Substitutions in a minibinder against a NUDIX hydrolase

The target is a NUDIX hydrolase from Bacillota.

Target sequence: MELTETKLSGHTVYHGRIVNIHMDEVRLPNGKTSQREIVEHPGGVVILPLDERMQVVTVTQYRYAMGMAMTELPAGKLEPGERSDPTSAALRELHEEIGAVPGSFVPLGVLHSSPGIFTETLYLYLARDLTFDAPDPDEDEFLRIERIPFDTMVQRIMDGEITDAKTVATVLKTKVRLHL

Starting binder sequence: SLEGQEIKVMPARLTFKDKEGELQDLKVIVGVQIDDEGEIYVYPYVQKGQKADKALVKEHAKKFVKELLKQ

Here is the predicted structure of the unmutated complex.
């Protein structure tokens, strides 16, 4: 069965600083029409920085949309000009947020955050052999940086304490890759 | 880059003349990956506070890595 849906028409309902939202009419494989709500996002990078003591360098910040502070891996949005080179963007983001330069950097693949409506593609990385420069945070960034043992990260994921999807996915992919 | 293949990362200092003939002297962080065919891929990040033509930085980062590998 052909699964493709064909765009028939569409219009933009919102232009934001980060996202654009549009509504499309599509033709389904059975010939009927339907509507699709699409949130366009530039995508991002996610980095698991793992130190020599098997600790994950995390950031905790307030997530306004969730109304709570959340512990996550370092991550950032792709800027214009970075969309064709997410690896360089990931090296930039790691350096800017926690001051780290890795000796080893491994792409772990991609993650689509919520493909039913959201075009966010996240590029995942494992960073090891870390050297730390002086951190260079933006003046308006309010981050708590913490080193958490890898096994503790896994335990907090399994008990529902860590709920950020990109962090869960990247930690668990790293666990499998490294046989931990 | 190839999924799952390790990227070696190093600091570099790139010195070159831009297309207008102006000398550039940049601090960069360069990821390096070499495929099974021996082709070199570079992922440069120009450290904060410096302006650079991204295409030239990538070109010269690749030259830097090639020269380093001759050693």
């Amino acid at each position: 069965m052909e699964l493709t849906e064909t765009k028939l028409s569409g219009h933009t309902v919102y232009h934001g600083r980060i996202v654009n939202i549009h509504m499309d009419e599509v033709r389904l494989p059975n010939g009927k029409t339907s509507q699709r709500e699409i949130v366009e996002h530039p995508g991002g990078v996610v980095i698991l920085p793992l130190d020599e003591r098997m600790q994950v360098v995390t950031v905790t910040q307030y997530r306004y949309a969730m109304g709570m502070a959340m512990t996550e891996l370092p991550a950032g949005k792709l800027e214009p000009g970075e969309r064709s080179d997410p690896t360089s963007a990931a090296l930039r983001e790691l350096h800017e947020e926690i001051g780290a330069v890795p000796g080893s950097f491994v792409p772990l693949g991609v993650l689509h955050s919520s493909p039913g409506i959201f075009t966010e593609t996240l590029y995942l990385y494992l960073a090891r052999d870390l050297t730390f420069d002086a951190p260079d945070p933006d003046e308006d960034e309010f981050l708590r940086i913490e080193r958490i043992p890898f096994d503790t990260m896994v335990q907090r994921i399994m008990d529902g304490e860590i709920t950020d999807a990109k962090t869960v996915a990247t930690v668990l992919k790293t666990k499998v890759r490294l046989h931990l | 880059s190839l999924e799952g293949q390790e990227i070696k990362v190093m600091p570099a200092r790139l010195t070159f003349k831009d297309k207008e003939g102006e000398l550039q002297d940049l601090k960069v962080i360069v990821g390096v990956q070499i495929d099974d065919e021996g082709e070199i891929y570079v992922y440069p990040y120009v450290q904060k506070g410096q302006k650079a033509d991204k295409a030239l930085v990538k070109e010269h980062a690749k030259k830097f890595v090639k020269e380093l590998l001759k050693q």

All structures and binding effects here are computed, and none has been measured.

Q: The starting binder is the first parent, meaning the best design so far. Its Y43 rests on target helix residues T87 and S88, and its K48 touches target D136 and forms a salt bridge with D138. What follows from Y to T at position 43 with K to H at position 48?

A: The mutant is predicted to bind far worse, so the parent stays. T43 keeps both neighbors, but H48 makes no lasting contact, and target H95 loses its packing with binder I29 and its hydrogen bond with Y45. The smaller side chain and the lost charge could both contribute.

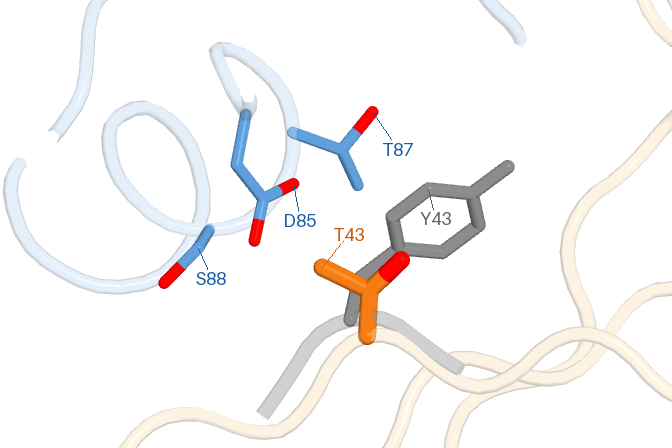
Y to T at position 43, with the old side chain gray, the new one orange and target D85, T87 and S88 blue. Throughout, dashed lines are the polar contacts of just the one model drawn; the text follows the consensus of the predictions, so the two can differ.

Q: Binder S1 has no lasting target contact, while Y43 lies against target T87 and S88. How does S to L at position 1 fare with Y to N at position 43?

A: Predicted binding is much weaker. L1 only grazes target T87 and Y125, N43 adds a hydrogen bond to D85, and binder E3 gains contact with L108. These gains may not make up for the missing ring.

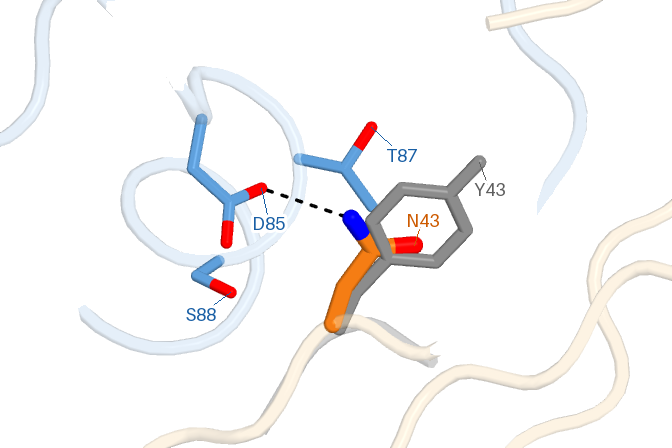
Y to N at position 43, beside target D85, T87 and S88.

Q: Binder Y43 contacts target T87 and S88, and Q47 brushes target H95. What about Y to W at position 43 with Q to E at position 47?

A: The pair is predicted to be deleterious. Both new residues keep the old contacts, which leaves the loss unexplained.

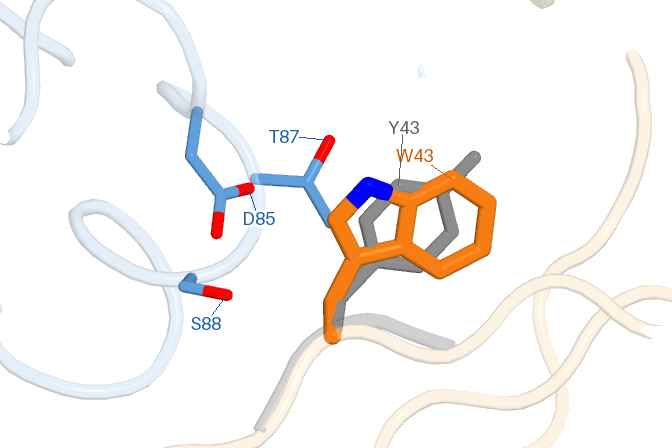
Y to W at position 43, beside target D85, T87 and S88.

Q: Binder I7 pairs its backbone with target strand residue F105 and packs against F105 and P107, while K54 skims target G81 and E82. What do I to E at position 7 and K to N at position 54 do?

A: The mutant is far inferior by the score, with no reliable placement on the target. A carboxylate probably suits this nonpolar patch poorly, though the two effects cannot be separated.

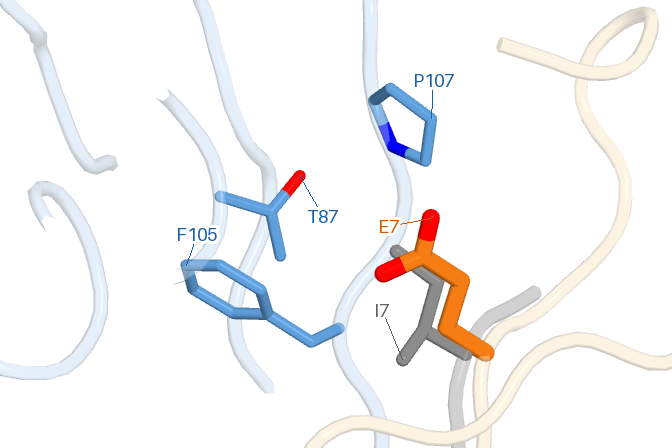
I to E at position 7, near target T87, F105 and P107.

Q: What does Y to N at position 43 do alone, at the binder's contact with target T87 and S88?

A: It is predicted to bind worse, though less severely than when paired with L1. N43 again hydrogen bonds to target D85, while binder K48 loses its salt bridge with D138. A small polar group seems a poor replacement for the broad ring.

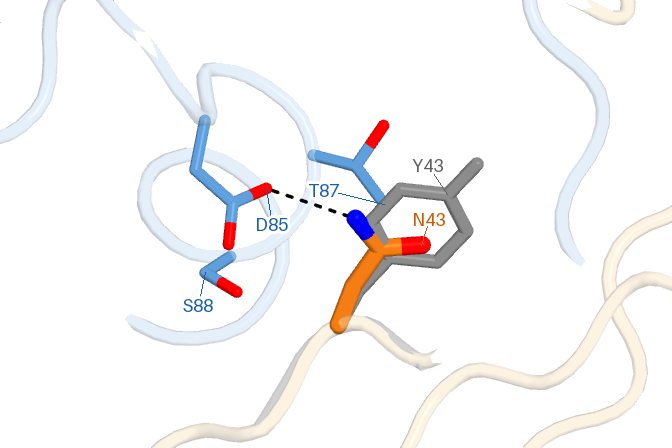
Y to N at position 43, with target D85, T87 and S88.

Q: Binder V9 sits against target L91 and P102 and makes a backbone hydrogen bond with G103. What is the effect of V to Y at position 9?

A: It is predicted to destabilize the complex greatly, and no dependable binding arrangement emerges. The site probably calls for a compact nonpolar side chain.

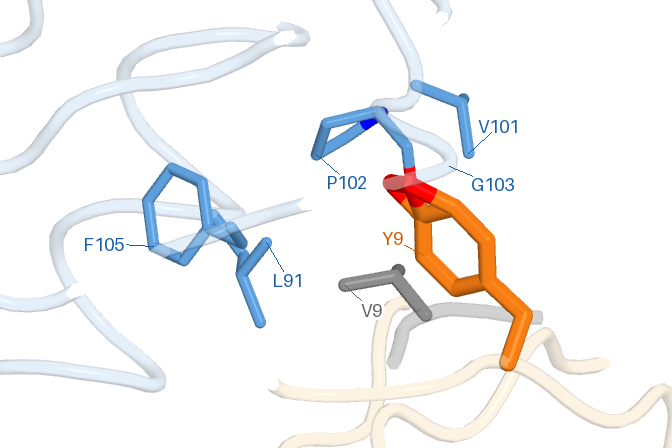
V to Y at position 9, among target L91, V101, P102, G103 and F105.

Q: Binder V9 contacts target L91, P102 and G103, and helix residue K58 just reaches target D85. How do V to D at position 9 and K to P at position 58 compare with the parent?

A: Predicted binding is far weaker, and the binder's placement is uncertain. Aspartate would bring charge into a nonpolar site, and proline could disrupt the helix, so either may be responsible.

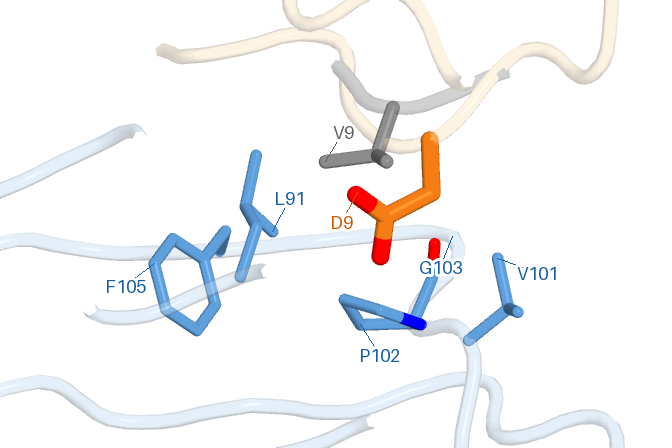
V to D at position 9, laid onto the earlier design's pose near target L91, P102 and G103.

Q: Binder E6 hydrogen bonds to target S104 and packs against S104 and V106, while I7 covers target F105 and P107. What comes of E to D at position 6 with I to V at position 7?

A: Together they are predicted to be strongly deleterious. D6 adds a hydrogen bond to the target's F105 backbone, V7 touches T87, and binder K54 gains a salt bridge with E82. However, binder V9 loses its backbone bond to G103, suggesting that the shorter side chains disturb the strand pairing.

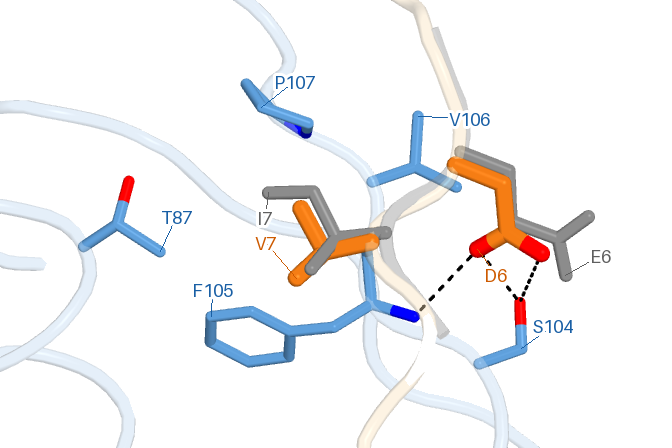
E to D at position 6 and I to V at position 7, beside target T87 and S104 through P107.

Q: M10, in the binder's first strand, has no persistent target contact. What does M to F at position 10 do?

A: It is predicted to be beneficial, and this mutant becomes the parent. F10 also lacks a persistent contact, so any benefit is probably indirect, perhaps through steadying the strand.

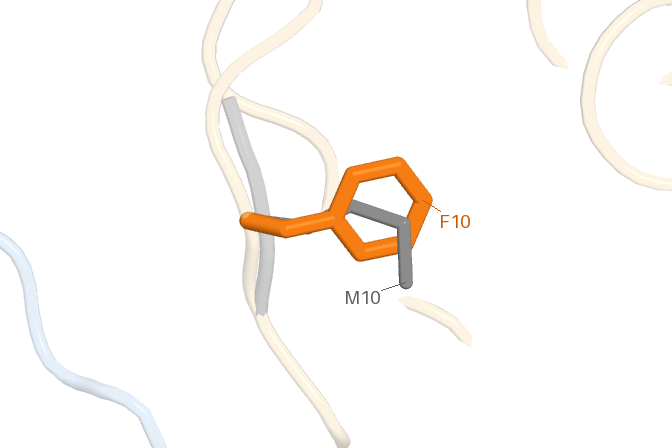
M to F at position 10, with no target residue close enough to draw.

Q: Binder I7 lies over target F105 and P107. How does I to Y at position 7 fare?

A: The mutant is predicted to bind far worse. Y7 keeps those contacts and hydrogen bonds to target T87, but binder G4 loses its backbone bond to P107, E6 its packing on S104, and Y43 its packing on S88. The ring likely displaces its neighbors.

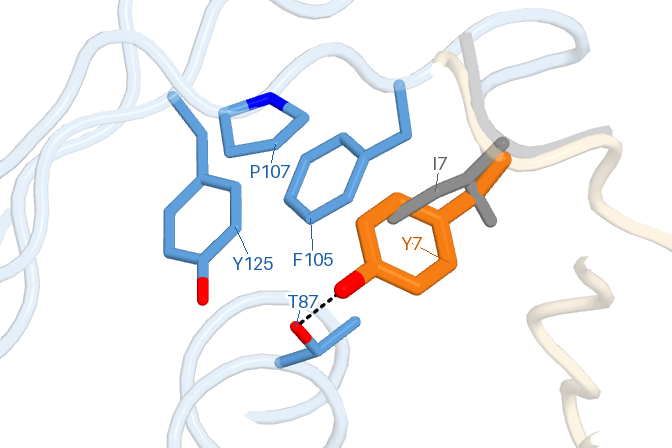
I to Y at position 7, near target T87, F105, P107 and Y125.

Q: The backbone of binder G4 hydrogen bonds to target P107 and R177, and G31 lightly touches target L91. What follows from G to E at position 4 with G to A at position 31?

A: The mutant is much inferior by the score and cannot be placed with confidence. Either position may need glycine's small size or backbone freedom.

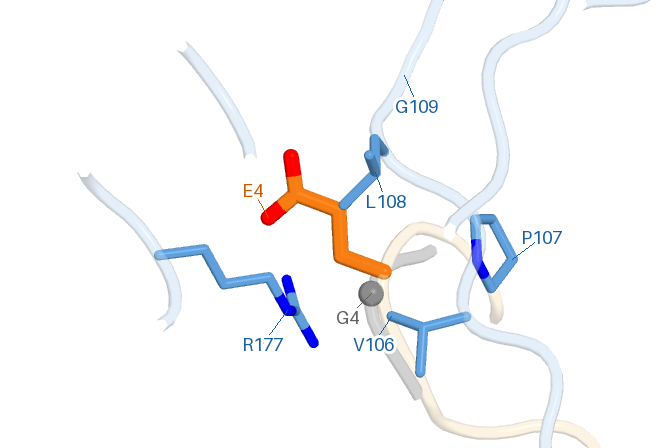
G to E at position 4, near target V106 through G109 and R177.

Q: Binder Y43 spans target T87 and S88. What is the result of Y to L at position 43?

A: Predicted binding is much weaker. L43 touches only T87, binder Y45 loses its hydrogen bond to target H95, and K58 loses the salt bridge it makes with target D85 in this parent. Nonpolar character alone seems insufficient, and tyrosine's shape may matter.

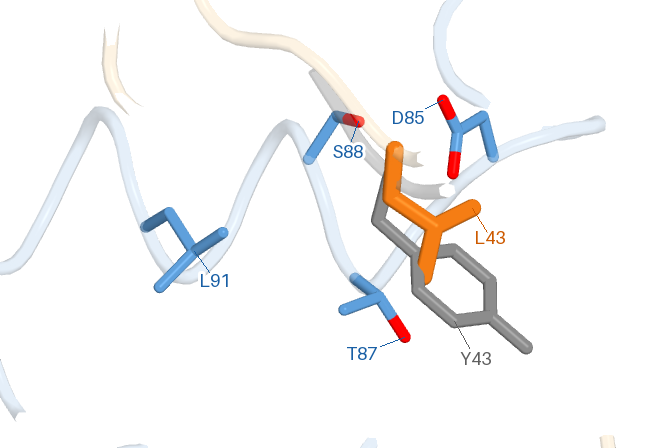
Y to L at position 43, beside target D85, T87, S88 and L91.

Q: Binder E3 touches target G109, and K58 pairs with target D85. What about E to I at position 3 with K to Y at position 58?

A: The pair is predicted to be neutral and is not kept. I3 still touches G109, Y58 packs against and hydrogen bonds to D85, and binder K54 bonds to the target's G81 backbone. These contacts may offset the lost salt bridge.

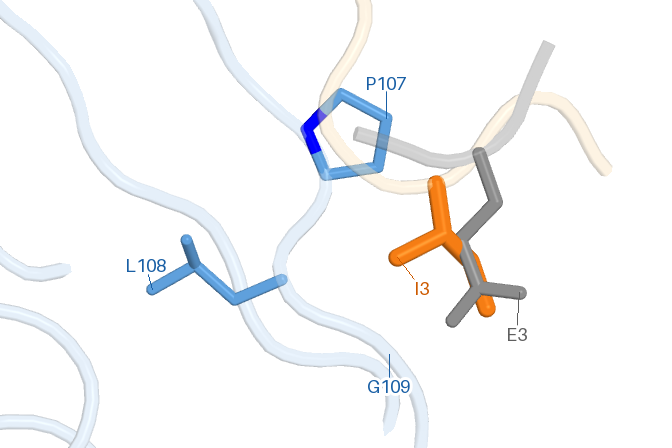
E to I at position 3, near target P107, L108 and G109.

Q: Binder E6 contacts target S104 and V106. What does E to D at position 6 do alone?

A: It is predicted to destabilize the complex. D6 keeps those contacts and bonds to the target's F105 backbone, but binder Y45 loses its hydrogen bond to H95. The shorter side chain may shift how the binder sits.

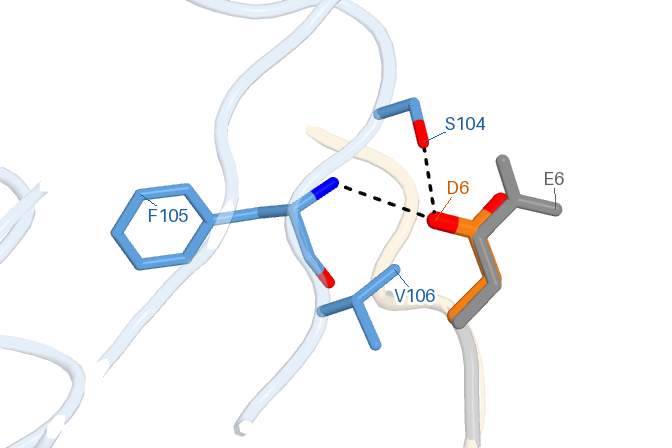
E to D at position 6, beside target S104, F105 and V106.

Q: Binder Q47 grazes target H95. How does Q to E at position 47 fare alone?

A: Predicted binding is about the same, and the parent stays. E47 makes the same marginal contact. This suggests that W43 caused the earlier loss when the two were paired, although that parent lacked F10.

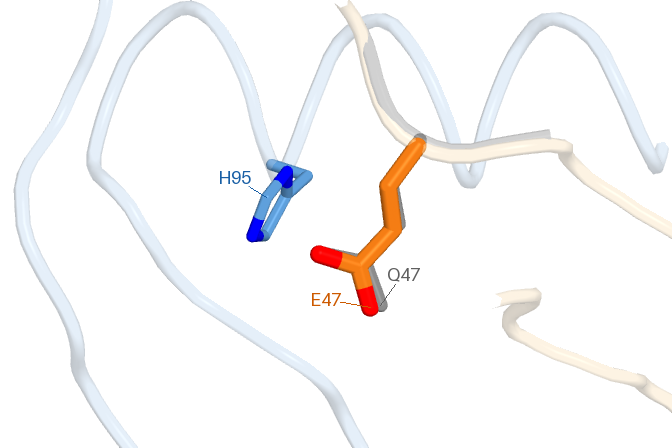
Q to E at position 47, near target H95.

Q: Binder E3 lies against target G109, and Q47 skims target H95. What comes of E to L at position 3 with Q to I at position 47?

A: The mutant is superior by the score and becomes the parent, with F10 retained. L3 packs against target L108, while I47 only brushes H95. The leucine pair is a plausible nonpolar gain, but neither substitution is tested alone.

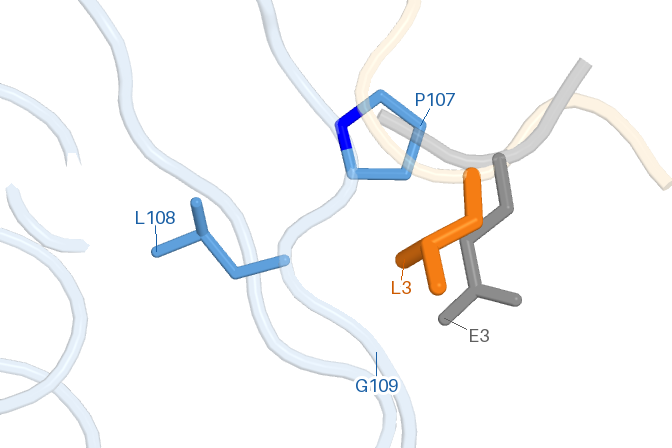
E to L at position 3, near target P107, L108 and G109.

Q: Binder P11 has no lasting target contact, and the backbone of P44 hydrogen bonds to target S88. What do P to R at position 11 and P to E at position 44 do?

A: The mutant is predicted to bind better and becomes the parent. R11 packs against target V101, hydrogen bonds to T131 and forms a salt bridge with D133, and binder V9 gains packing on G103. E44 keeps the S88 bond but sits near the like-charged target D85, which loses its salt bridge with binder K58. Arginine's contacts are the likelier benefit, though its effect is not isolated.

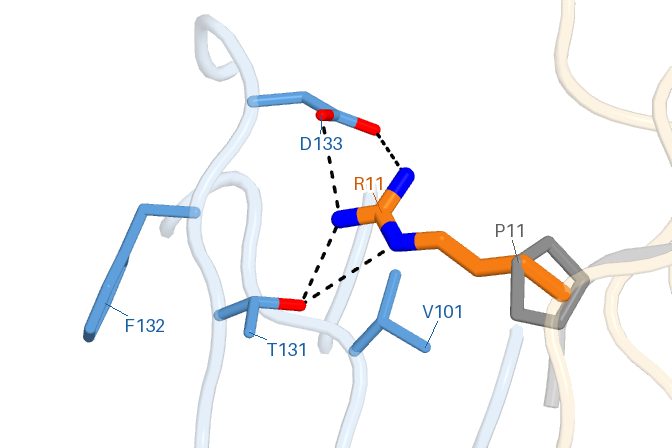
P to R at position 11, beside target V101, T131, F132 and D133.

This last mutant is the best design overall, carrying L3, F10, R11, E44 and I47, and is predicted to bind far better than the starting binder.

Final binder sequence: SLLGQEIKVFRARLTFKDKEGELQDLKVIVGVQIDDEGEIYVYEYVIKGQKADKALVKEHAKKFVKELLKQ

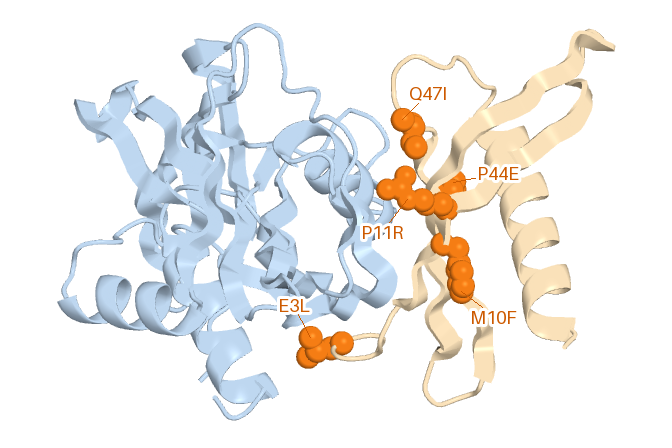
The final complex, with the target pale blue, the binder pale orange and side chains that differ from the start as orange spheres.

The predictions favor a binder that pairs its backbone with the target strand at G103, F105 and P107, using binder V9, I7 and G4. They favor compact nonpolar side chains at positions 7 and 9, and glutamate over aspartate at position 6. Along the target helix, binder Y43 covers T87 and S88, I29 meets L91 and H95, and Y45 meets R92 and H95. Tyrosine is preferred to every replacement tried at position 43.

At the edges, the favored design has leucine at position 3 against target L108, arginine at position 11 reaching target D133, and isoleucine at position 47 against target H95, though each arrives with a second substitution. F10 is favored without any lasting contact. The predictions argue against tyrosine at position 7 or 9 and, less directly, against acidic residues there or replacing G4 and G31 together. They also discourage gaining a hydrogen bond at the cost of established strand pairing or helix contacts.